# Fitting a minibinder to a Piscirickettsia salmonis regulator

How can a small protein cover a surface where leucines, valines and methionine lie among polar and charged side chains? It must bury hydrocarbon without crowding it or stranding polar groups away from water. The target here is an HTH-type transcriptional regulator from Piscirickettsia salmonis, possibly a single domain of it, and the binder has 72 residues and three helices. All structures and binding outcomes are predictions from modeled interfaces, not measurements.

Target sequence: MNVENTGIVTELMNNTLQKLLPKIPTSKSDITGHLSKNLKQLMLQADVDSSELSQHTNLTISTINRLRSGSSSVNPTVTTLIPIANYFGVSIESLI

Starting binder: SSEEDDRIRREILKEFMAVVKAGYAFVAKANGKTVPEAIIREAERQTRFHLYGLISAKELMKRLTSLLKKLA

This is the structural model for those sequences.
């Protein structure tokens, strides 16, 4: 019963995750700083400004400028990072 | 401190991945398969994304379940 086994394991993983959620630190650690540094470097190397990057990623210029600044008020998600990574031909891991 | 937070994230990663690996092995064995190392690496990558706040817990579970179904 492959579907039943998959469901059992999914529920086990989910229950474990729910128990661990309160323990997860909410701080962004160094991710925003690493992203800022790497994004600036990629934009410099490609000779691309925030307006051009905005057009190709469908992120606002304001969002791009906040990512470049490294402000802790920015809450980057994979949805934000995917188009940037794709544009420059790099992995998300290399950005953070 | 950010170093203490990263240490806590690494410990959570170890604890959660032990469950993921055991669950994946269980489903794979039930289907006459072994778990490819690439699937374990991808599950760990997605878990790291969640631990750093890049994807939600709901999205992590969706992605882990998708990988699990490849073993069924």
């Amino acid at each position: 019963m492959n579907v039943e086994n998959t469901g059992i394991v999914t529920e086990l993983m989910n229950n474990t995750l729910q128990k661990l959620l309160p323990k997860i630190p909410t701080s962004k650690s160094d991710i925003t700083g690493h992203l800022s540094k790497n994004l600036k470097q990629l934009m410099l190397q490609a000779d691309v400004d925030s307006s051009e990057l905005s057009q190709h990623t469908n992120l606002t210029i304001s969002t791009i400028n906040r990512l470049r600044s490294g402000s802790s008020s920015v809450n980057p998600t994979v949805t934000t990072l995917i188009p940037i990574a794709n544009y420059f031909g790099v992995s998300i891991e290399s950005l953070i | 401190s950010s170093e203490e937070d990263d240490r806590i994230r690494r410990e959570i990663l170890k604890e959660f991945m032990a469950v993921v690996k055991a669950g994946y092995a269980f489903v794979a064995k039930a289907n006459g398969k072994t778990v490819p190392e690439a699937i374990i690496r991808e599950a760990e990558r997605q878990t790291r994304f969640h631990l750093y706040g890049l994807i939600s817990a709901k999205e992590l579970m969706k992605r882990l379940t998708s990988l699990l179904k490849k073993l069924a």

Each mutant is compared with the parent, the best design so far. Swaps are always in the binder, and target residues are marked as such.

## Glutamine in place of Ser2, tryptophan in place of Phe16

What do larger side chains in helix 1 bring?

Prediction: Computed binding goes down. Gln2 gains a hydrogen bond to target Ser29, and Trp16 keeps phenylalanine's contacts with target Met13, Thr16, Leu17 and Leu20. Further along, however, Val19 loses target Leu12 and Val27 loses target Asn5. The larger ring may displace the helix.

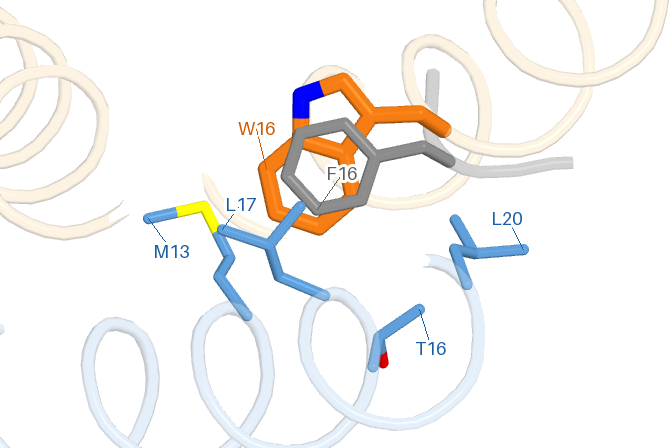
Tryptophan in place of Phe16 beside target Met13, Thr16, Leu17 and Leu20, with the old side chain gray, the new orange and the target blue. Only one of the repeated predictions is pictured each time, with dashes for its possible hydrogen bonds; the description keeps to bonds found in a majority of the models.

## Leucine in place of Val27, valine in place of Leu68

What if helices 1 and 3 trade side chains?

Prediction: Predicted affinity is about the same. Leu27 adds target Thr6 to its contacts with target Asn5 and Val9, while the shorter Val68 loses its packing on target Thr6 and Val9. Gain and loss may cancel.

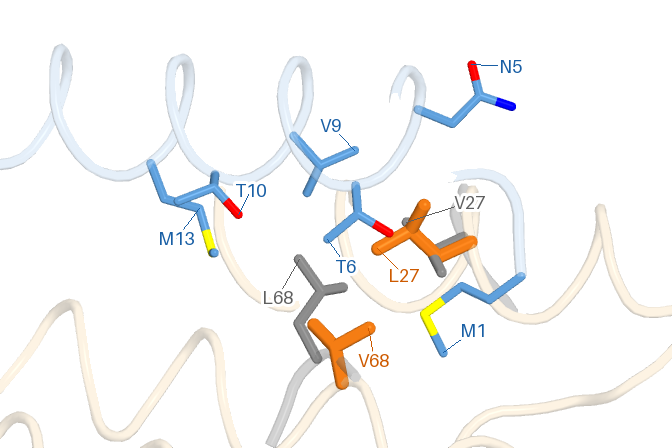
The swaps to Leu27 and Val68 near target Asn5, Thr6 and Val9.

## Threonine in place of Glu15, tryptophan of Gly23, glycine of Phe49, histidine of Leu68

How do swaps across all three helices fare?

Prediction: The mutant is expected to be a much weaker binder, with no reliable placement on the target. Gly49 removes the helix 2 ring that covers target Val78, Ile92 and Glu93, and Trp23 adds bulk near target Val9. Either could be responsible.

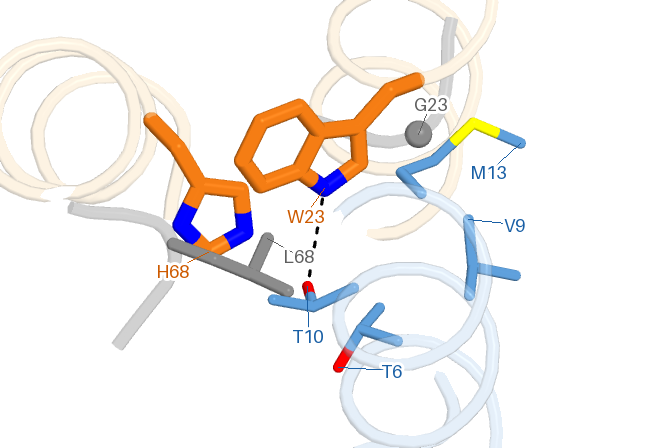
The swaps to Trp23 and His68 near target Thr6, Val9, Thr10 and Met13.

## Glutamate in place of Asp5, lysine of Glu15, proline of Phe16, methionine of Phe49

What follows when these phenylalanines and acids change?

Prediction: Computed binding drops sharply, and the docking is uncertain. Proline removes the ring lying along target Met13 to Leu20 and may bend helix 1. Flexible methionine may also replace the flat Phe49 poorly.

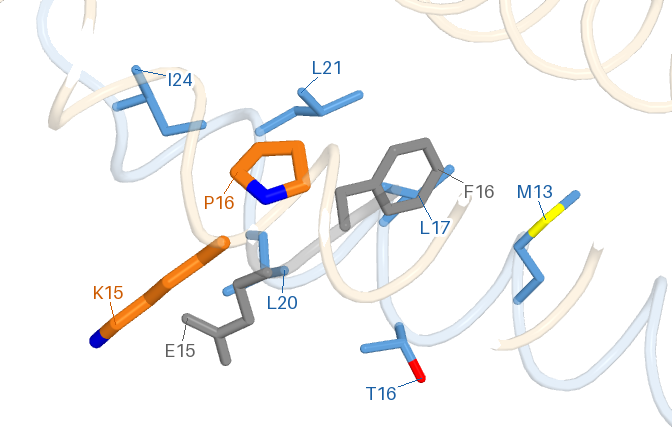
The swaps to Pro16 and Lys15 near target Met13, Leu17 and Leu20.

## Tyrosine in place of Phe26, isoleucine in place of Ala30

Does extra bulk late in helix 1 matter?

Prediction: Computed binding is essentially unchanged. Tyr26 rests on target Asn5 as phenylalanine does. Ile30 now packs there too, but Val27 loses that contact, suggesting little net gain at this polar edge.

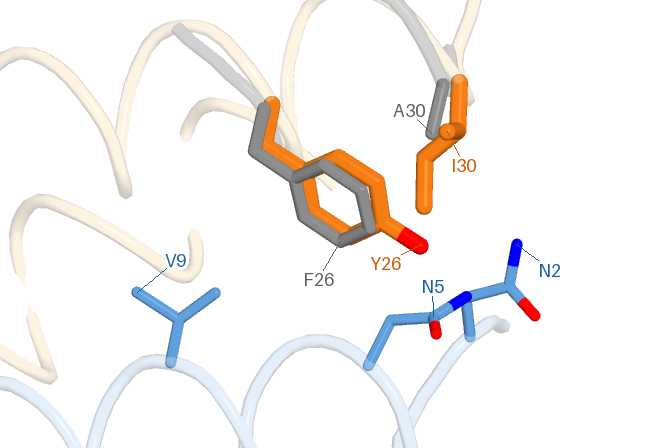
The swaps to Tyr26 and Ile30 near target Asn2, Asn5 and Val9.

## Leucine in place of Val27, glutamate in place of Leu68

What does a charge in helix 3 do?

Prediction: The mutant matches the parent in silico, more or less. Glu68 keeps the packing on target Thr6 and Val9 and hydrogen-bonds to target Thr10, while Leu27 trades target Val9 for Thr6. The nearby threonines probably help accommodate a carboxylate.

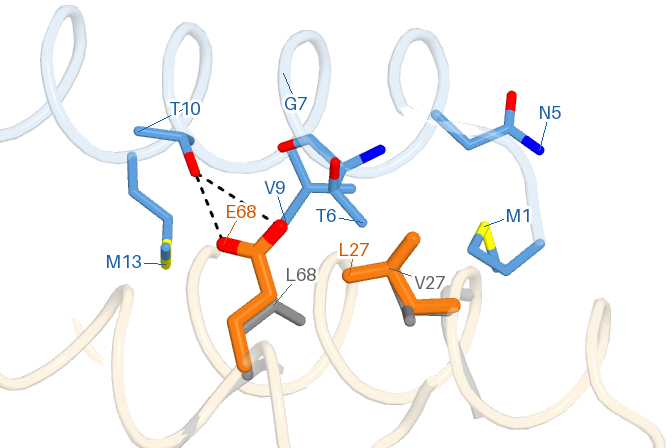
The swaps to Glu68 and Leu27 near target Thr6, Val9 and Thr10.

## Glutamate in place of Asp5, threonine of Ile12, phenylalanine of Val20, threonine of Leu54

How does reshaping helix 1 and a loop turn out?

Prediction: Predicted affinity is far lower, with no dependable binding arrangement. In the parent, Ile12 packs against target Leu20, Lys23 and Ile24, and the loop's Leu54 against target Leu81. Small, polar threonines probably fill these places poorly, and Phe20 may crowd target Met13.

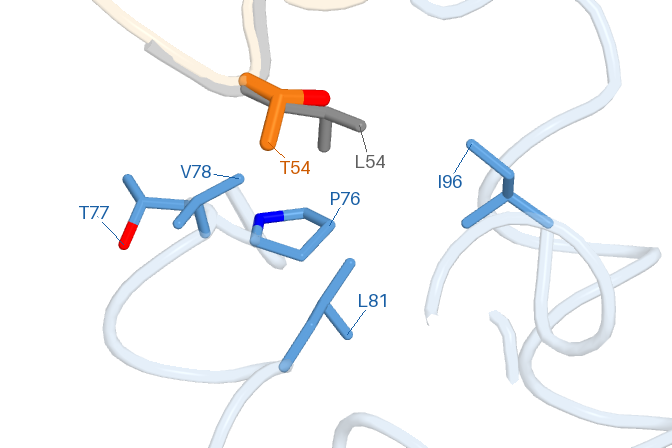
Threonine in place of Leu54, with the mutant laid onto the parent's pose, near target Val78 and Leu81.

## Isoleucine in place of Val20, tryptophan of Gly23, tryptophan of Ile55, serine of Thr65

What does a pair of tryptophans contribute?

Prediction: The swaps are predicted to impair binding severely, and no trustworthy complex emerges. Large rings replace Gly23, near target Val9, and the loop's Ile55, which rests on target Val78. Crowding is plausible at either site.

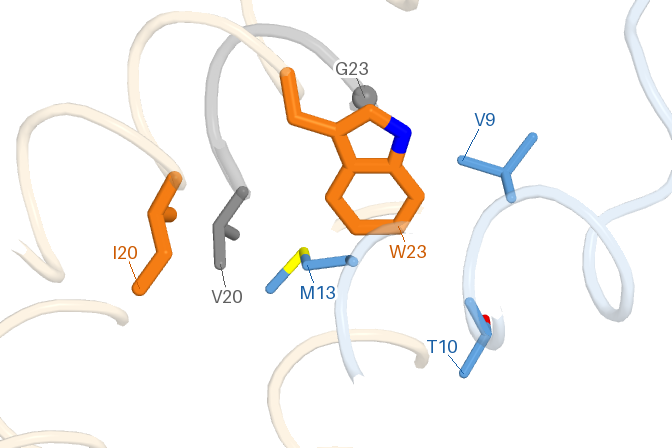
The swaps to Trp23 and Ile20 near target Val9, Thr10 and Met13.

## Leucine in place of Arg9, tryptophan in place of Ile12

How does a more hydrophobic helix 1 compare?

Prediction: It underperforms in silico. Leu9 still touches target Pro25 but cannot make arginine's hydrogen bonds to the backbone of target Pro25 and Ser27. Trp12 adds target Leu21 and a hydrogen bond to the target Leu20 backbone, yet Phe16 leaves target Met13 and Thr16. The helix seems to shift around the larger ring.

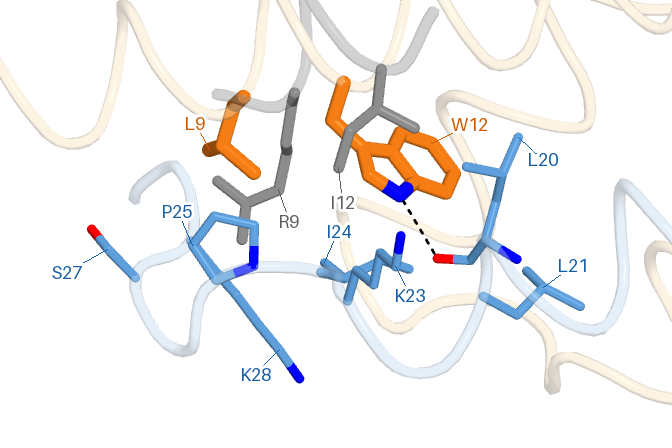
The swaps to Trp12 and Leu9 near target Leu20, Ile24, Pro25 and Ser27.

## Phenylalanine in place of Tyr24, arginine of Lys29, lysine of Arg63, valine of Thr65

What comes of removing hydroxyls and exchanging basic residues?

Prediction: Predicted affinity is higher, and this mutant becomes the parent, carrying all four swaps forward. Phe24 in helix 1 stays on target Met13, which Leu64 now also reaches. In helix 3, Val65 packs against target Thr10, which threonine only grazes. Positions 29 and 63 make no lasting contact. Easier burial without the hydroxyls is a likely reason, though no swap is tested alone.

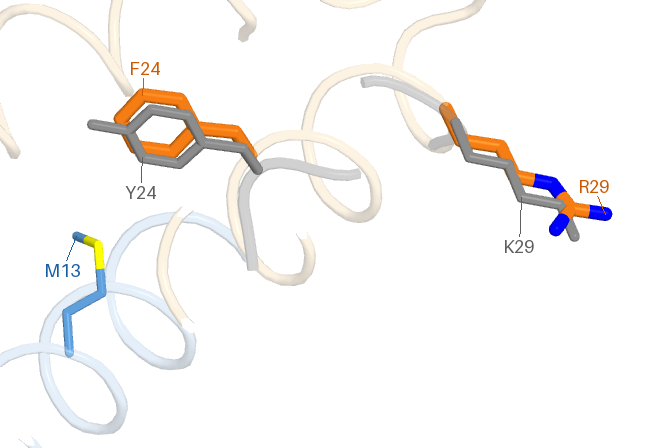
The swaps to Phe24 and Arg29, with target Met13.

## Valine in place of Leu51, valine in place of Ile55

What is the effect of trimming helix 2 and its loop?

Prediction: The mutant is expected to be a weaker binder. Val55 still meets target Val78, but Val51 scarcely reaches target Ile24, where leucine packs, and Phe49 loses target Glu93. Shorter side chains probably loosen the fit.

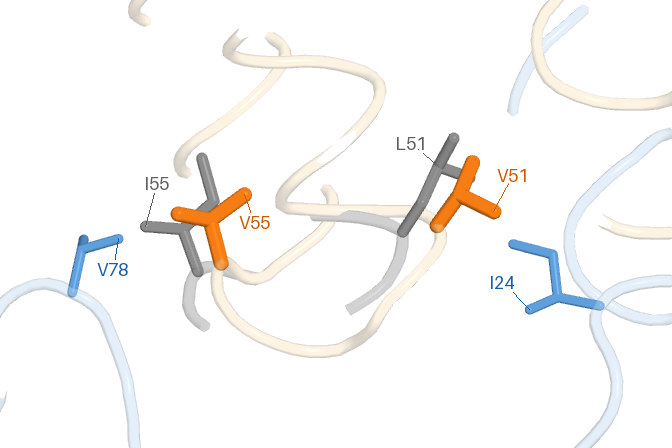
The swaps to Val55 and Val51 near target Ile24 and Val78.

## Glutamine in place of Ile12, arginine in place of Val20

How do polar side chains fare here in helix 1?

Prediction: Computed binding falls steeply, and the placement is doubtful. The parent's Ile12 covers target Leu20 and Ile24, and Val20 covers target Met13. An amide and a positive charge would likely shed water there without finding polar partners.

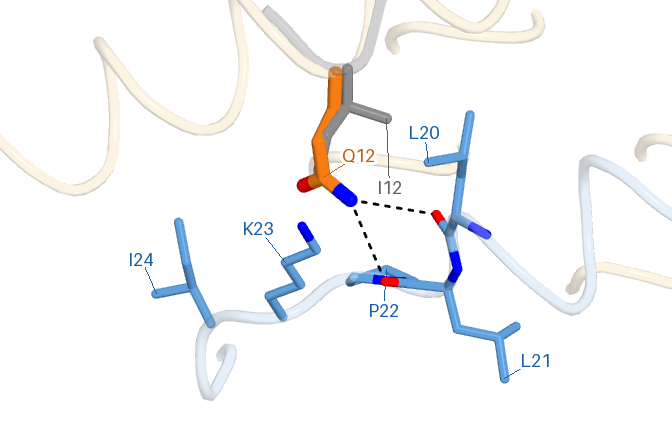
Glutamine in place of Ile12 near target Leu20, Lys23 and Ile24.

## Tryptophan in place of Phe26, alanine of Phe49, tyrosine of Leu51, asparagine of Leu54

What does redistributing the aromatic rings do?

Prediction: The mutant underperforms badly in silico, with no credible docking. Ala49 is too short to cover target Val78 and Ile92 as phenylalanine does, and Asn54 brings an amide to the position facing target Leu81. Lost hydrophobic packing is a reasonable guess, but the causes cannot be separated.

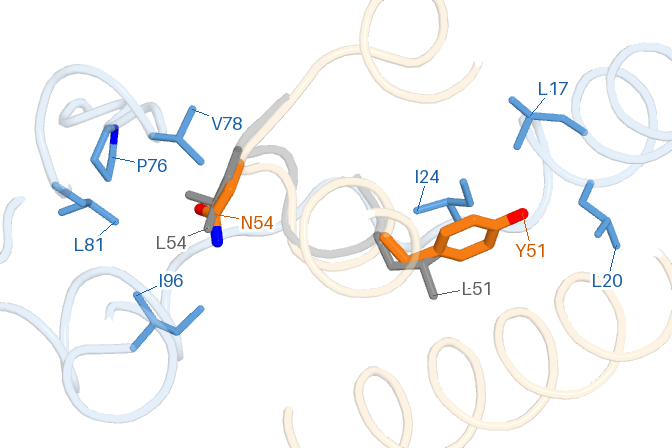
The swaps to Asn54 and Tyr51, with the mutant laid onto the parent's pose, near target Ile24, Val78 and Leu81.

## Tyrosine in place of Gly23, asparagine in place of Phe26

What if a ring moves one turn along helix 1?

Prediction: The pair is predicted to impair binding. Tyr23 reaches target Val9, Leu12 and Met13, but Phe16 and Val20 lose target Met13, and Val19 loses target Leu12. Asn26 also gives up target Asn5. As with tryptophan, a ring at position 23 may hold the helix away.

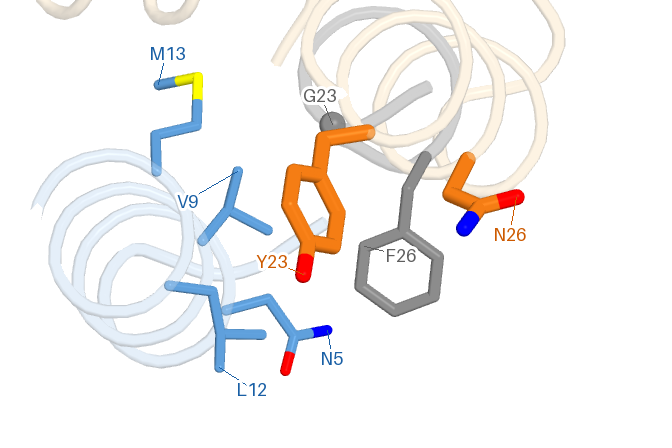
The swaps to Tyr23 and Asn26 near target Asn5, Val9, Leu12 and Met13.

## Tyrosine in place of Arg45, phenylalanine in place of Leu64

How do extra rings in helices 2 and 3 compare?

Prediction: Predicted affinity is lower. Tyr45 exchanges arginine's salt bridge with target Glu93 for packing on target Ile82 and Ile92, while Phe64 stays on target Met13. The binder's Arg48 takes over the bridge, so the contacts do not clearly explain the decline.

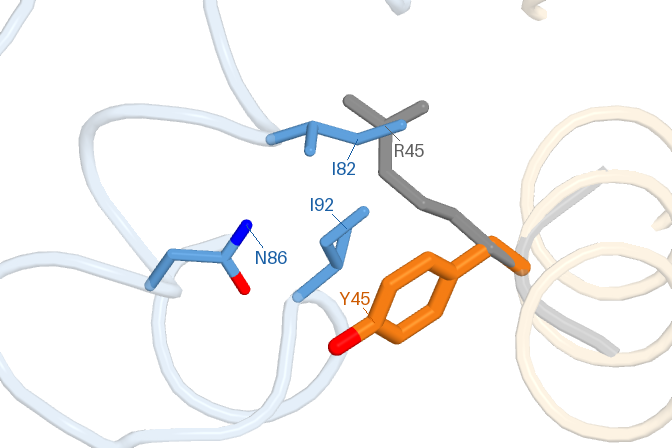
Tyrosine in place of Arg45, with the parent laid onto the mutant's pose, near target Ile82, Asn86 and Ile92.

## Tryptophan in place of Asp5, isoleucine in place of Leu54

What do a new ring and a leucine isomer change?

Prediction: Computed binding goes down sharply. Trp5 in helix 1 adds target Asp30 and His34 to its contact with target Pro25, but Arg9 loses target Pro25 and Ser27. Ile54 loses both the packing on target Leu81 and the backbone hydrogen bond with target Val78. Like threonine and asparagine, it may lack the shape this loop needs.

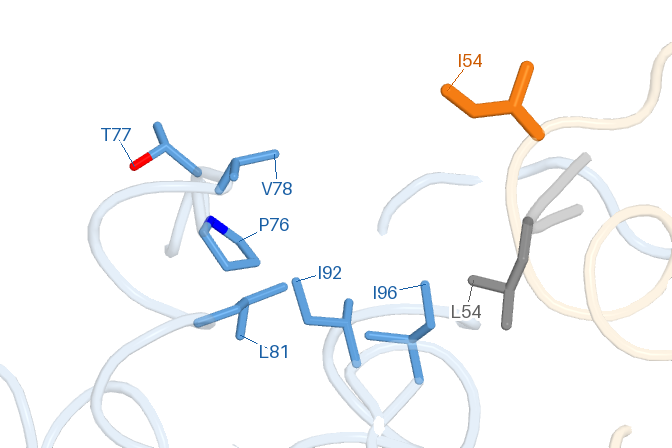
Isoleucine in place of Leu54 near target Val78 and Leu81.

## Proline in place of Ala18, proline in place of Ala57

What do prolines do in helices 1 and 3?

Prediction: The mutant outperforms the parent in silico, and both swaps are kept. Pro57 retains alanine's contact with target Leu21 and sits near the start of helix 3, where proline is usually comfortable. Pro18 makes no lasting target contact. Glu15 gains a salt bridge with target Lys23, and His50 and Tyr52 reach target Ile24 and Ile96 respectively, although Phe16 loses target Met13. A backbone adjustment may underlie the gain, but neither proline can be credited alone.

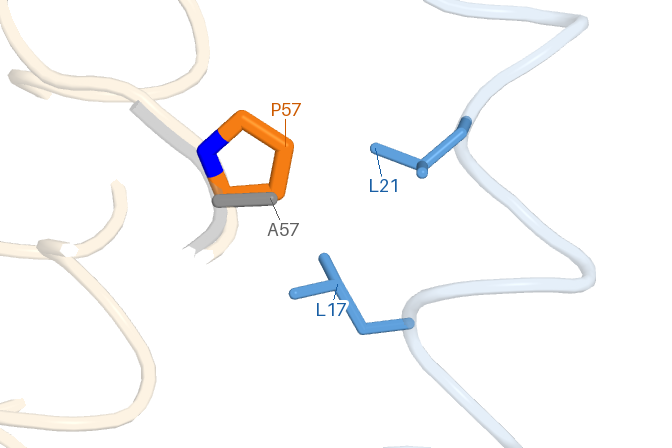
Proline in place of Ala57 beside target Leu17 and Leu21.

## What this target wants

The double-proline mutant is the best design overall, with a confidently modeled interface and far higher predicted affinity than the start. It carries Pro18, Phe24, Arg29, Pro57, Lys63 and Val65.

Final binder: SSEEDDRIRREILKEFMPVVKAGFAFVARANGKTVPEAIIREAERQTRFHLYGLISPKELMKKLVSLLKKLA

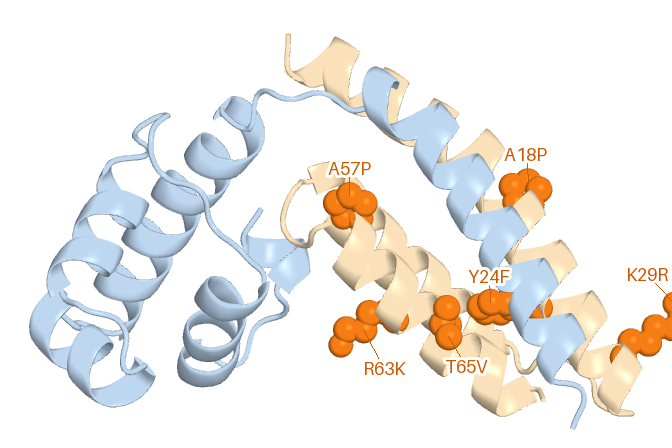
The final complex, with the target pale blue, the binder pale orange and side chains that differ from the start as orange spheres.

The predictions favor closely fitted hydrophobic side chains along the target helix bearing Met13, Leu17 and Leu20. Binder Ile12, Phe16, Val20 and Phe24 supply them from helix 1, with Leu60, Met61, Leu64 and Val65 from helix 3. They also favor a ring at binder position 49 over target Val78 and Ile92, leucine at 51 against target Ile24, and leucine at 54, whose backbone pairs with target Val78.

Around this core, binder Arg9, Glu15 and Arg45 form modeled salt bridges with target Asp30, Lys23 and Glu93, respectively. Binder positions 27, 30 and 68 appear more forgiving.

Since every mutant combines swaps, the cautions are inferences. The predictions argue against polar residues at binder positions 12 and 20, larger rings at 12, 16 and 23, and replacing Phe49 or Leu54. A side chain that gains contacts is favored only if its neighbors stay well seated.